The surface this binder is modelled to cover is a mixed one. Greasy leucines and a valine sit among acidic, basic and polar side chains, partly on helices and partly on the loops beside them. It belongs to the target, an ANTAR domain-containing protein from Pseudomonas; ANTAR domains are best known as RNA-binding modules of bacterial regulators. The binder is a nanobody, a single antibody domain that usually reaches its target through three loops, CDR1, CDR2 and CDR3.

Target sequence: MSFNSHKKKLLDETEPLSHRASHARSCALLVAQKLGLTRDDVIELVARQTGVDLHKPQSVAELLIALADLEKVRLGQ

Starting binder sequence: QVQLQESGGGTVQPGGSLKLSCSAAPELFSSLSSVGWFRQAPGQEREFVAGIYLMFGRAYYADSVKGRFTISRDNAMNAVYLQMNSVKAEDTAVYYCAAANVYVSRWVPSSFDYWGQGTQVTVSS

Computed backbone of the complex, before any changes:
């Protein structure tokens, strides 16, 4: 699945938090593949830049913060 | 105003070795995420040589230098190095250090905001 497909599922308010978090981690994996890093490298990068731990997100708000950061990293911004 | 400083250039014989350094003031260096080396021979475009993501130490190389050049970092010295081994005449160029505050997705000059002035490397018999 593409980054945008996972992003769409992450943004789907009918999905439980655990499923939306899984889609956010899949977005991190796709960023990692583009940059030649591991998924956990990108999850660590997101944690350092935003304070959000994608292994243990506490809310949808945290997922949205992480998604915005993943998009900046994905686009080289 | 130049914010990155290259050093270590000079003349080296084919098959020899040379180590280039790229440094910055601590405040700038701490903000950087990507550092790359580019080179430019007379009449040619700048070409990518090697790059590194500072946080992870993940290194990337142009095919023409793989196995001969190594990029590394030294956070204690706020510096990035290019170790050039088994040098060839084709390696003769001005070498530039470049850096960005983001994790670049393409290792091309337009991805980088900070540049050094360049250091000449000459491979000659």
């Amino acid at each position: 699945m593409s980054f945008n497909s996972h992003k769409k599922k992450l943004l789907d308010e009918t999905e439980p938090l655990s499923h939306r978090a899984s889609h956010a981690r899949s977005c991190a994996l796709l960023v990692a593949q583009k940059l030649g890093l591991t998924r956990d490298d990108v999850i660590e990068l997101v944690a350092r830049q935003t304070g959000v731990d994608l292994h243990k997100p506490q809310s949808v708000a945290e997922l949205l913060i992480a998604l915005a950061d993943l998009e900046k990293v994905r686009l080289g911004q | 105003q130049v914010q990155l400083q290259e050093s270590g250039g000079g003349t080296v014989q084919p098959g020899g070795s040379l180590k280039l350094s790229c440094s910055a003031a601590p405040e700038l260096f701490s903000s950087l995420s990507s550092v790359g080396w580019f080179r430019q021979a007379p009449g040619q475009e700048r070409e990518f040589v090697a790059g590194i993501y500072l946080m992870f130490g993940r290194a990337y190389y142009a095919d023409s230098v793989k196995g001969r050049f190594t990029i590394s970092r030294d956070n204690a010295m706020n510096a990035v190095y290019l170790q050039m081994n088994s040098v060839k005449a084709e390696d003769t160029a001005v070498y530039y250090c470049a850096a960005a505050n983001v994790y670049v997705s393409r290792w091309v000059p337009s991805s980088f905001d900070y540049w050094g002035q360049g250091t000449q490397v000459t491979v000659s018999s």

Numbering runs sequentially along each chain as shown. On the target, the helical part of the surface is K34, L35, D41, E44, L45, R48, Q49 and V73, and the loop part is G36, L37, T38, G76 and Q77. Structures and binding outcomes here all come from computation; none has been measured. The starting design, the first incumbent, has no reliably predicted placement on the target, so its contacts can't be read at the outset.

Step 1 takes F56Y in CDR2 and V104P in CDR3. Computed for F56Y with V104P: weaker binding to the target. The incumbent stays. Neither the old nor the new binder has a dependable pose, so no contact explains the result. In general terms, F56Y adds a polar hydroxyl to an aromatic ring, and V104P puts a stiff proline into a loop; either could matter, and the pair can't be separated.

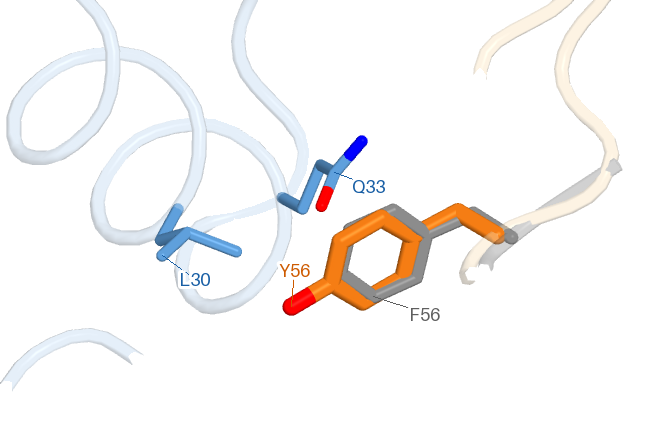
Close-up of F56Y near target residues L30 and Q33, with the old side chain gray, the new one orange and the target's residues blue, the old binder being laid onto the new pose. Dashes in these pictures mark polar contacts in a single prediction; the discussion ignores those that don't recur across predictions.

Step 2 takes Y53W, R58L and Y60F in CDR2 and Y103F in CDR3. Benchmarked against the incumbent, this four-change variant is predicted to rank lower for binding. The incumbent stays. Contacts are again unreadable on both sides. R58L is the most drastic swap chemically, since it trades a positive charge for a greasy side chain, and on a surface with acidic residues that may cost something. The other three changes keep an aromatic ring, and none of the four is tested alone.

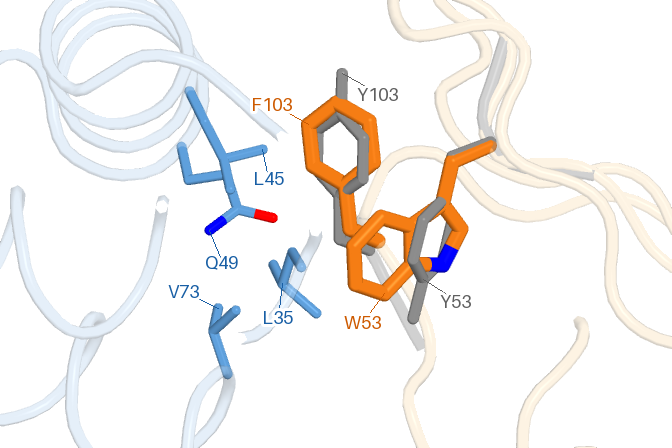
Close-up of Y103F and Y53W near target residues L35, L45, Q49 and V73, with the old binder laid onto the new pose.

Step 3 takes Y103L alone, in CDR3. Entry type: variant. Change: Y103L. Predicted verdict: stabilizing for binding. This design becomes the incumbent. The old tyrosine has no readable contact, while the new L103 rests against target L35. The likely reason is that a compact, wholly greasy side chain suits a greasy neighbor better than a larger ring carrying a hydroxyl. As a single change, it gets the credit for the predicted gain.

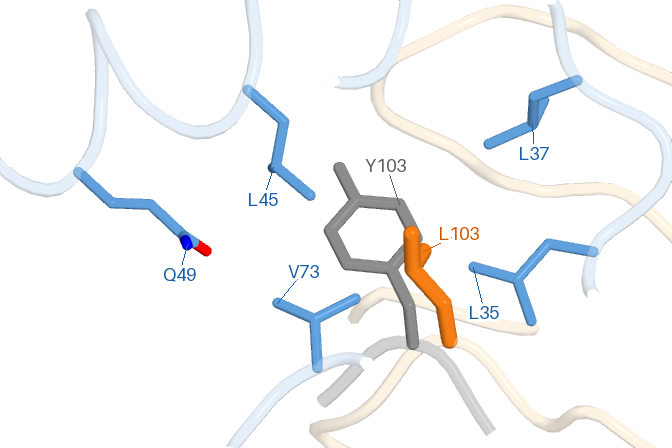
Close-up of Y103L near target residues L35, L37, L45, Q49 and V73.

Step 4 takes S33R in CDR1 and M55E, F56I and Y60H in CDR2. Variant S33R, M55E, F56I, Y60H | predicted affinity versus the incumbent | higher. The design is carried forward. S33 has no lasting contact, whereas R33 lies against target Q49. M55 touches E44, L45 and R48 of the target; E55 keeps only L45 but gains a hydrogen bond to Q49. F56 sits on L37 and D41, and I56 holds both while adding E44 and L45. Y60 loses its hydrogen bond to the target backbone at L35 and G36, leaving H60 with only a light touch there. Elsewhere, the binder's R58 gives up a hydrogen bond to the backbone of G36 and forms a salt bridge with D41, and L103 reaches V73. The new polar and charged partners plausibly help, but the four changes share the credit.

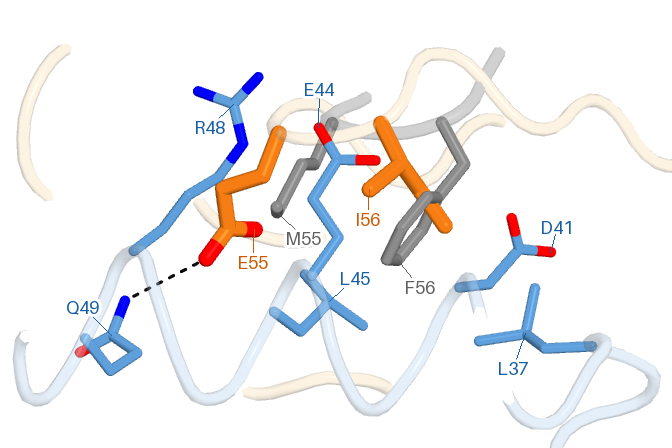
Close-up of F56I and M55E near target residues L37, D41, E44, L45, R48 and Q49.

Step 5 takes Y53L and L54P, neighbors in CDR2. What happens to predicted binding with Y53L and L54P is that it goes up, and by a large margin. The pair joins the incumbent. The contacts don't account for this: Y53 touches target L35 and L37, L53 keeps only L37, position 54 has no lasting contact before or after, and I56 lets go of L37. Proline is a rigid residue, so a steadier loop is one possible reason, though nothing here tests it.

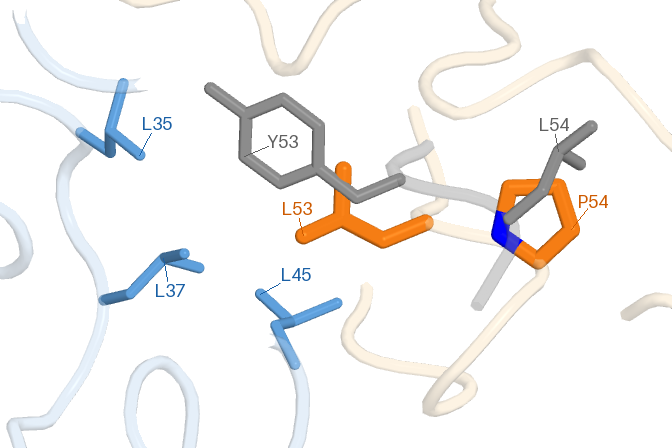
Close-up of Y53L and L54P near target residues L35, L37 and L45.

Step 6 takes R33T in CDR1 and I56V in CDR2. It is R33T with I56V that is being evaluated, and the resulting binder is modelled as a far looser binder of the target than the incumbent. The incumbent stays. In it, R33 lies against Q49, and I56 covers D41, E44 and L45; the variant has no dependable pose, so neither new contact can be read. Both replacements are smaller, and lost reach is a fair guess at the cause, shared between them.

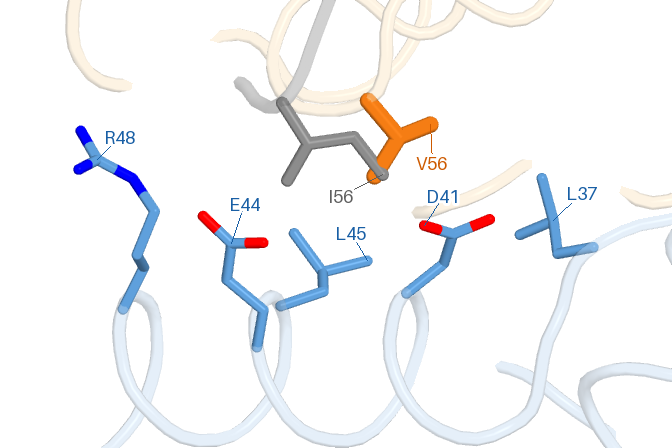
Close-up of I56V near target residues L37, D41, E44, L45 and R48.

Step 7 takes R33I in CDR1, E55Q and H60I in CDR2, and L103I in CDR3. Computed for this set of four: much weaker binding to the target. The incumbent stays. Before the change, R33 sits on Q49, and E55 touches L45, bonds to Q49 and makes a hydrogen bond to R48 through its own backbone. H60 grazes L35, G36 and L37, while L103 rests on L35, L45 and V73. None of this can be traced in the variant, whose placement is unreliable. R33I and E55Q each remove a charge from a partly polar area, which may contribute, but the four aren't separable.

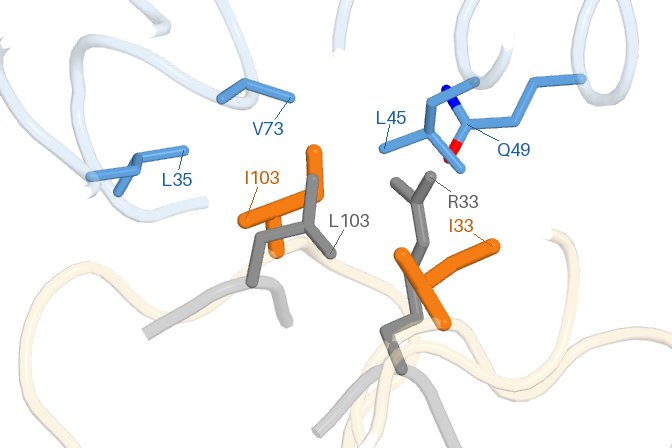
Close-up of L103I and R33I near target residues L35, L45, Q49 and V73.

Step 8 takes V104W and S105Y, side by side in CDR3. Benchmarked against the incumbent, the V104W, S105Y variant is predicted to rank far lower for binding. The incumbent stays. V104 only skims target L35 and S105 lies against K34, so both are small residues at close quarters with the target. The replacements are large aromatics, and crowding is the likely trouble, although the variant has no trustworthy pose in which to see it.

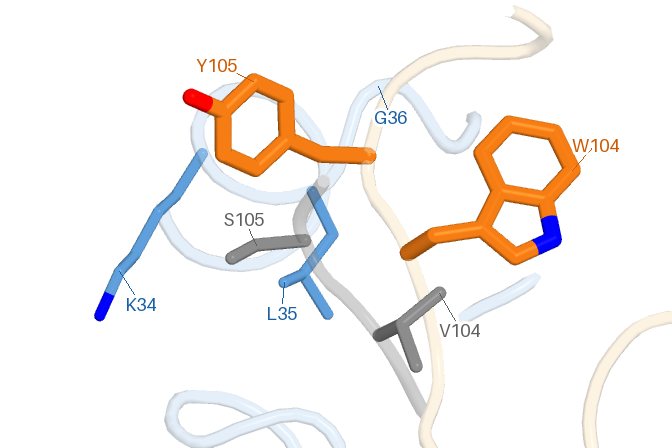
Close-up of S105Y and V104W near target residues K34, L35 and G36.

Step 9 takes R33S in CDR1, R58N in CDR2 and V102K in CDR3. Entry type: variant. Change: R33S, R58N, V102K. Predicted verdict: strongly destabilizing for binding. The incumbent stays. Its R33 covers Q49, its R58 touches L37 and forms a salt bridge with D41, and its V102 lies on G76 and Q77. The variant's contacts can't be read. Asparagine has no charge with which to replace the salt bridge to D41, which probably hurts, but the other two changes may share the blame.

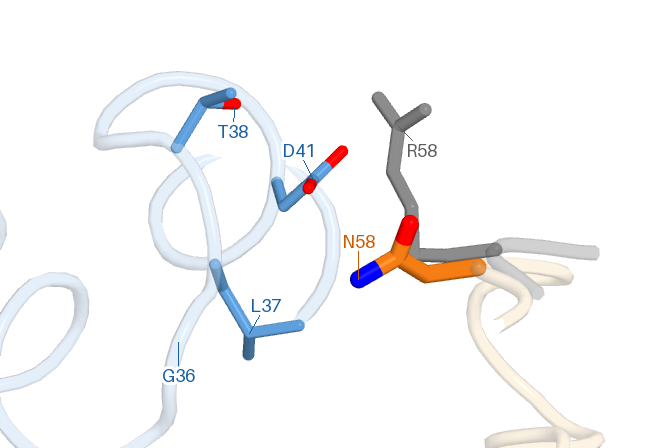
Close-up of R58N near target residues G36, L37, T38 and D41.

Step 10 takes I56R and H60F in CDR2 and V102S and L103V in CDR3. Variant I56R, H60F, V102S, L103V | predicted affinity versus the incumbent | far lower. The incumbent stays. I56 covers D41, E44 and L45, H60 has its light touch on L35, G36 and L37, V102 meets G76 and Q77, and L103 sits on L35, L45 and V73. The variant gives no reliable pose. I56R does bring a positive charge toward acidic D41 and E44, yet it also gives up a greasy side chain beside L45, which may be the greater loss. The step can't single it out.

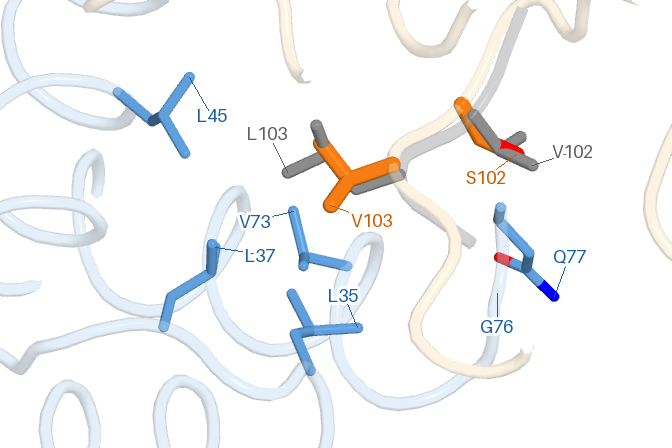
Close-up of L103V and V102S near target residues L35, L37, L45, V73, G76 and Q77, with the variant laid onto the earlier design's pose.

Step 11 takes N101R, R106K and D113A, all in CDR3. What happens to predicted binding with N101R, R106K and D113A is that it goes up. The three are carried into the incumbent. None of these positions has a lasting target contact before or after, so the contacts offer no explanation. Together the changes make the binder more positive, but whether that matters is left open, as is the share of each.

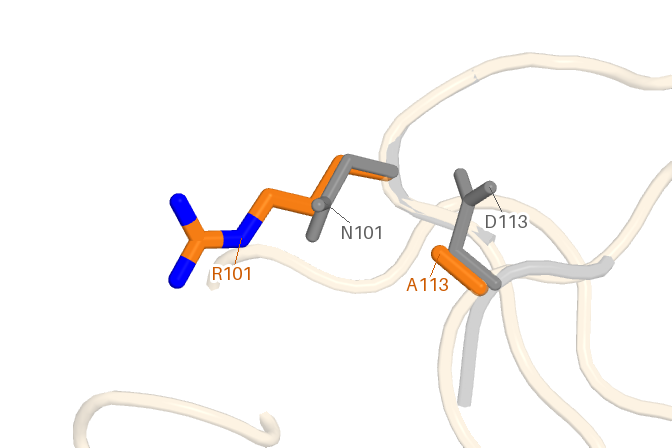
Close-up of N101R and D113A, with no target residue close enough to be drawn.

Step 12 takes E55T and I56V in CDR2 and V102I and L103V in CDR3. It is this set of four that is being evaluated, and the resulting binder is predicted to be a far looser binder of the target than the incumbent. The incumbent stays. This time the pose is readable. V56 keeps D41, E44 and L45, and I102 keeps G76 and Q77. V103 holds L45 and V73 but loses L35, while T55 touches only R48, without E55's contact with L45 or its hydrogen bonds to R48 and Q49. R33 even gains a hydrogen bond to the backbone of L45 and a salt bridge with D69. The shorter, uncharged T55 is a likely weak point, though the drop belongs to the whole set.

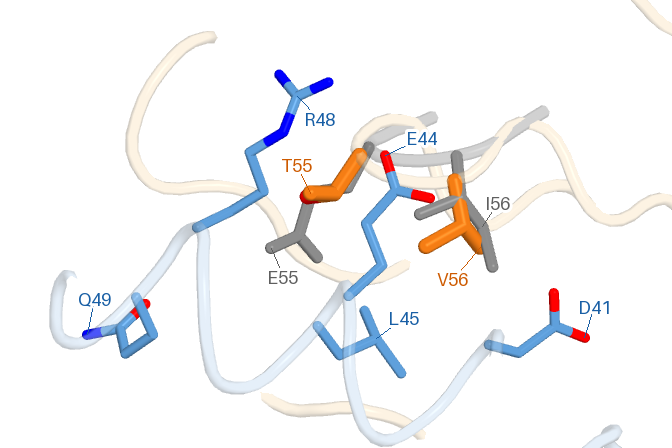
Close-up of I56V and E55T near target residues D41, E44, L45, R48 and Q49.

Step 13 takes R33Q in CDR1 and E55K and I56K in CDR2. Computed for R33Q, E55K and I56K together: much weaker binding to the target. The incumbent stays. The old contacts are R33 on Q49, E55 on L45 with its bonds to R48 and Q49, and I56 on D41, E44 and L45; the variant has no dependable pose to set against them. E55K reverses a charge close to the target's positive R48, so repulsion is a reasonable suspicion, unproven in a group of three.

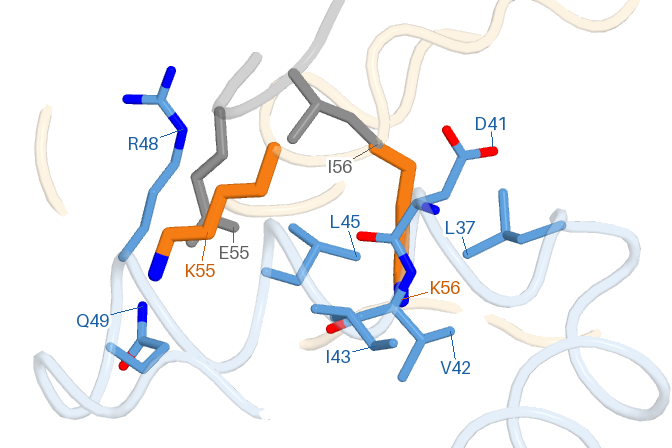
Close-up of I56K and E55K near target residues L37, D41, V42, I43, L45, R48 and Q49, with the variant laid onto the earlier design's pose.

Step 14 takes L103Y and S105K in CDR3. Benchmarked against the incumbent, the L103Y, S105K variant is predicted to rank far lower for binding. The incumbent stays. Y103 keeps L35, L45 and V73, adds G76 and Q77, and gains a backbone-to-backbone hydrogen bond with G76. Meanwhile K105, replacing a serine that only grazes K34 and L35, brings its positive charge up to the target's K34, and R33 loses Q49. Repulsion between the two lysines is the plainest candidate, but L103Y may also contribute. More contact at one position does not rescue the prediction.

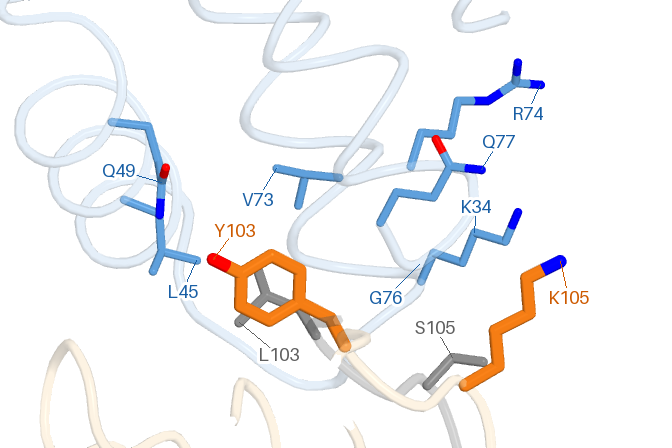
Close-up of L103Y and S105K near target residues K34, L45, Q49, V73, R74, G76 and Q77.

Step 15 takes I56F, A59T and H60Y in CDR2 and L103Y in CDR3. Entry type: variant. Change: I56F, A59T, H60Y, L103Y. Predicted verdict: strongly destabilizing for binding. The incumbent stays. I56 and L103 hold their usual greasy and mixed neighbors, H60 lightly meets G36 and L37, and A59 has no lasting contact. The variant can't be placed with confidence. Three of the four changes bring in a bulky aromatic ring, so poor fit is a sensible inference, with no single culprit.

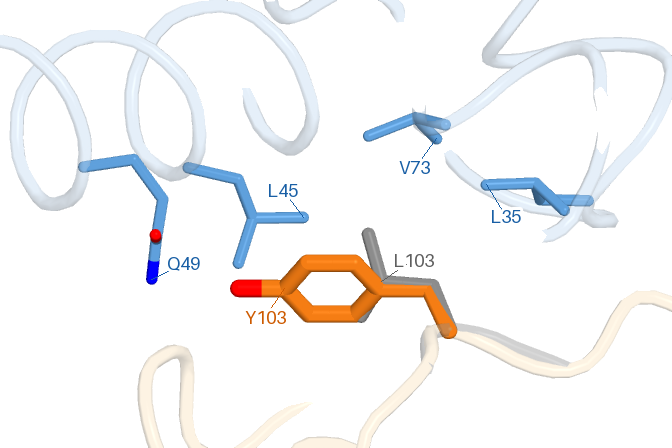
Close-up of L103Y near target residues L35, L45, Q49 and V73, with the variant laid onto the earlier design's pose.

Step 16 takes E55D alone, in CDR2. Variant E55D | predicted affinity versus the incumbent | lower. The incumbent stays. D55 keeps its contact with L45 and its backbone hydrogen bond to R48, but the bond to Q49 is gone, and R58 no longer touches L37. Aspartate has the same charge on a shorter side chain, so the loss is probably one of reach. Here a single change isolates the effect.

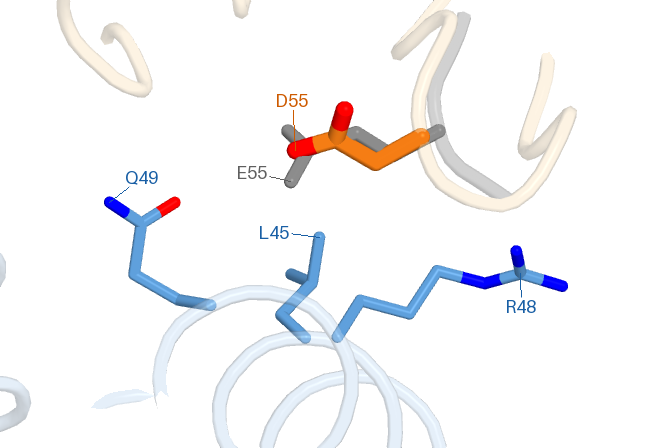
Close-up of E55D near target residues L45, R48 and Q49.

Step 17 takes L103K alone, in CDR3. What happens to predicted binding with L103K is that it goes down, and by a large margin. The incumbent stays. L103 rests on L35, L45 and V73; the variant has no reliable pose. Putting a charged side chain among three greasy ones is the probable cost, and no other change shares the blame.

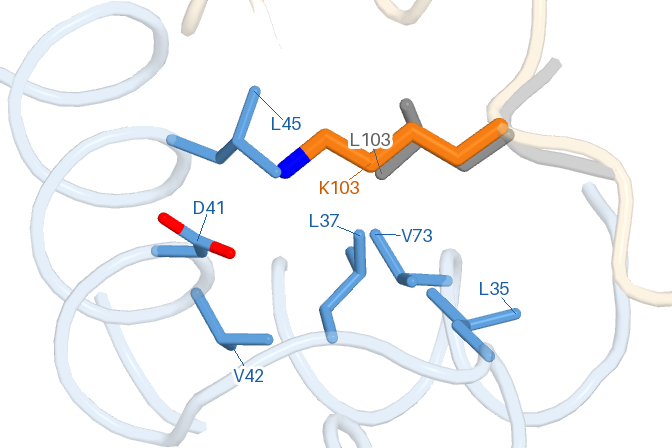
Close-up of L103K near target residues L35, L37, D41, V42, L45 and V73, with the variant laid onto the earlier design's pose.

The overall best is therefore the design from step 11, predicted to bind far better than the starting one and modelled with a confident interface.

Final binder sequence: QVQLQESGGGTVQPGGSLKLSCSAAPELFSSLRSVGWFRQAPGQEREFVAGILPEIGRAHYADSVKGRFTISRDNAMNAVYLQMNSVKAEDTAVYYCAAARVLVSKWVPSSFAYWGQGTQVTVSS

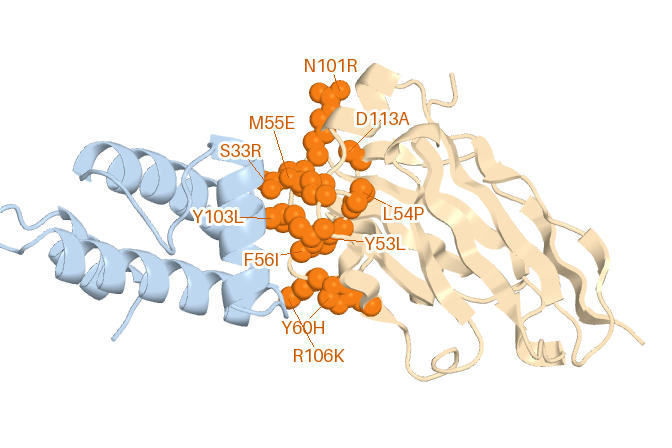
The whole final complex, with the target pale blue, the binder pale orange, and the side chains that differ from the start shown as orange spheres.

What this target wants, as far as the predictions go, is a greasy anchor with well-placed charges around it. The clearest lesson is at binder position 103, which faces target L35, L45 and V73. Leucine is favored over tyrosine and strongly over lysine, each in a single-change test; isoleucine, valine and phenylalanine appear only in losing groups, so their own effects are unknown.

Position 55 favors glutamate, which meets L45, R48 and Q49. Aspartate alone is predicted to be worse, so length seems to matter as well as charge. Glutamine, threonine and lysine also lose, but always in company.

The rest is less certain. Position 56 appears to suit isoleucine, beside D41, E44 and L45, and position 33 arginine, beside Q49; every alternative tried in their place loses, though never alone. Arginine at 58 pairs with D41, and both groups that remove it lose. Valine at 102, against G76 and Q77, is likewise untested by itself. L53 and P54 arrive together with a large predicted gain that their contacts don't explain, and the same silence surrounds R101, K106 and A113. H60 makes too light a contact to support a firm rule.

The predictions advise against a charge at 103, and they give reason for caution about bulky aromatics at 104 and 105 and about a lysine at 105, near the target's K34. They also warn against counting contacts: steps 12 and 14 both gain some and still fall far behind.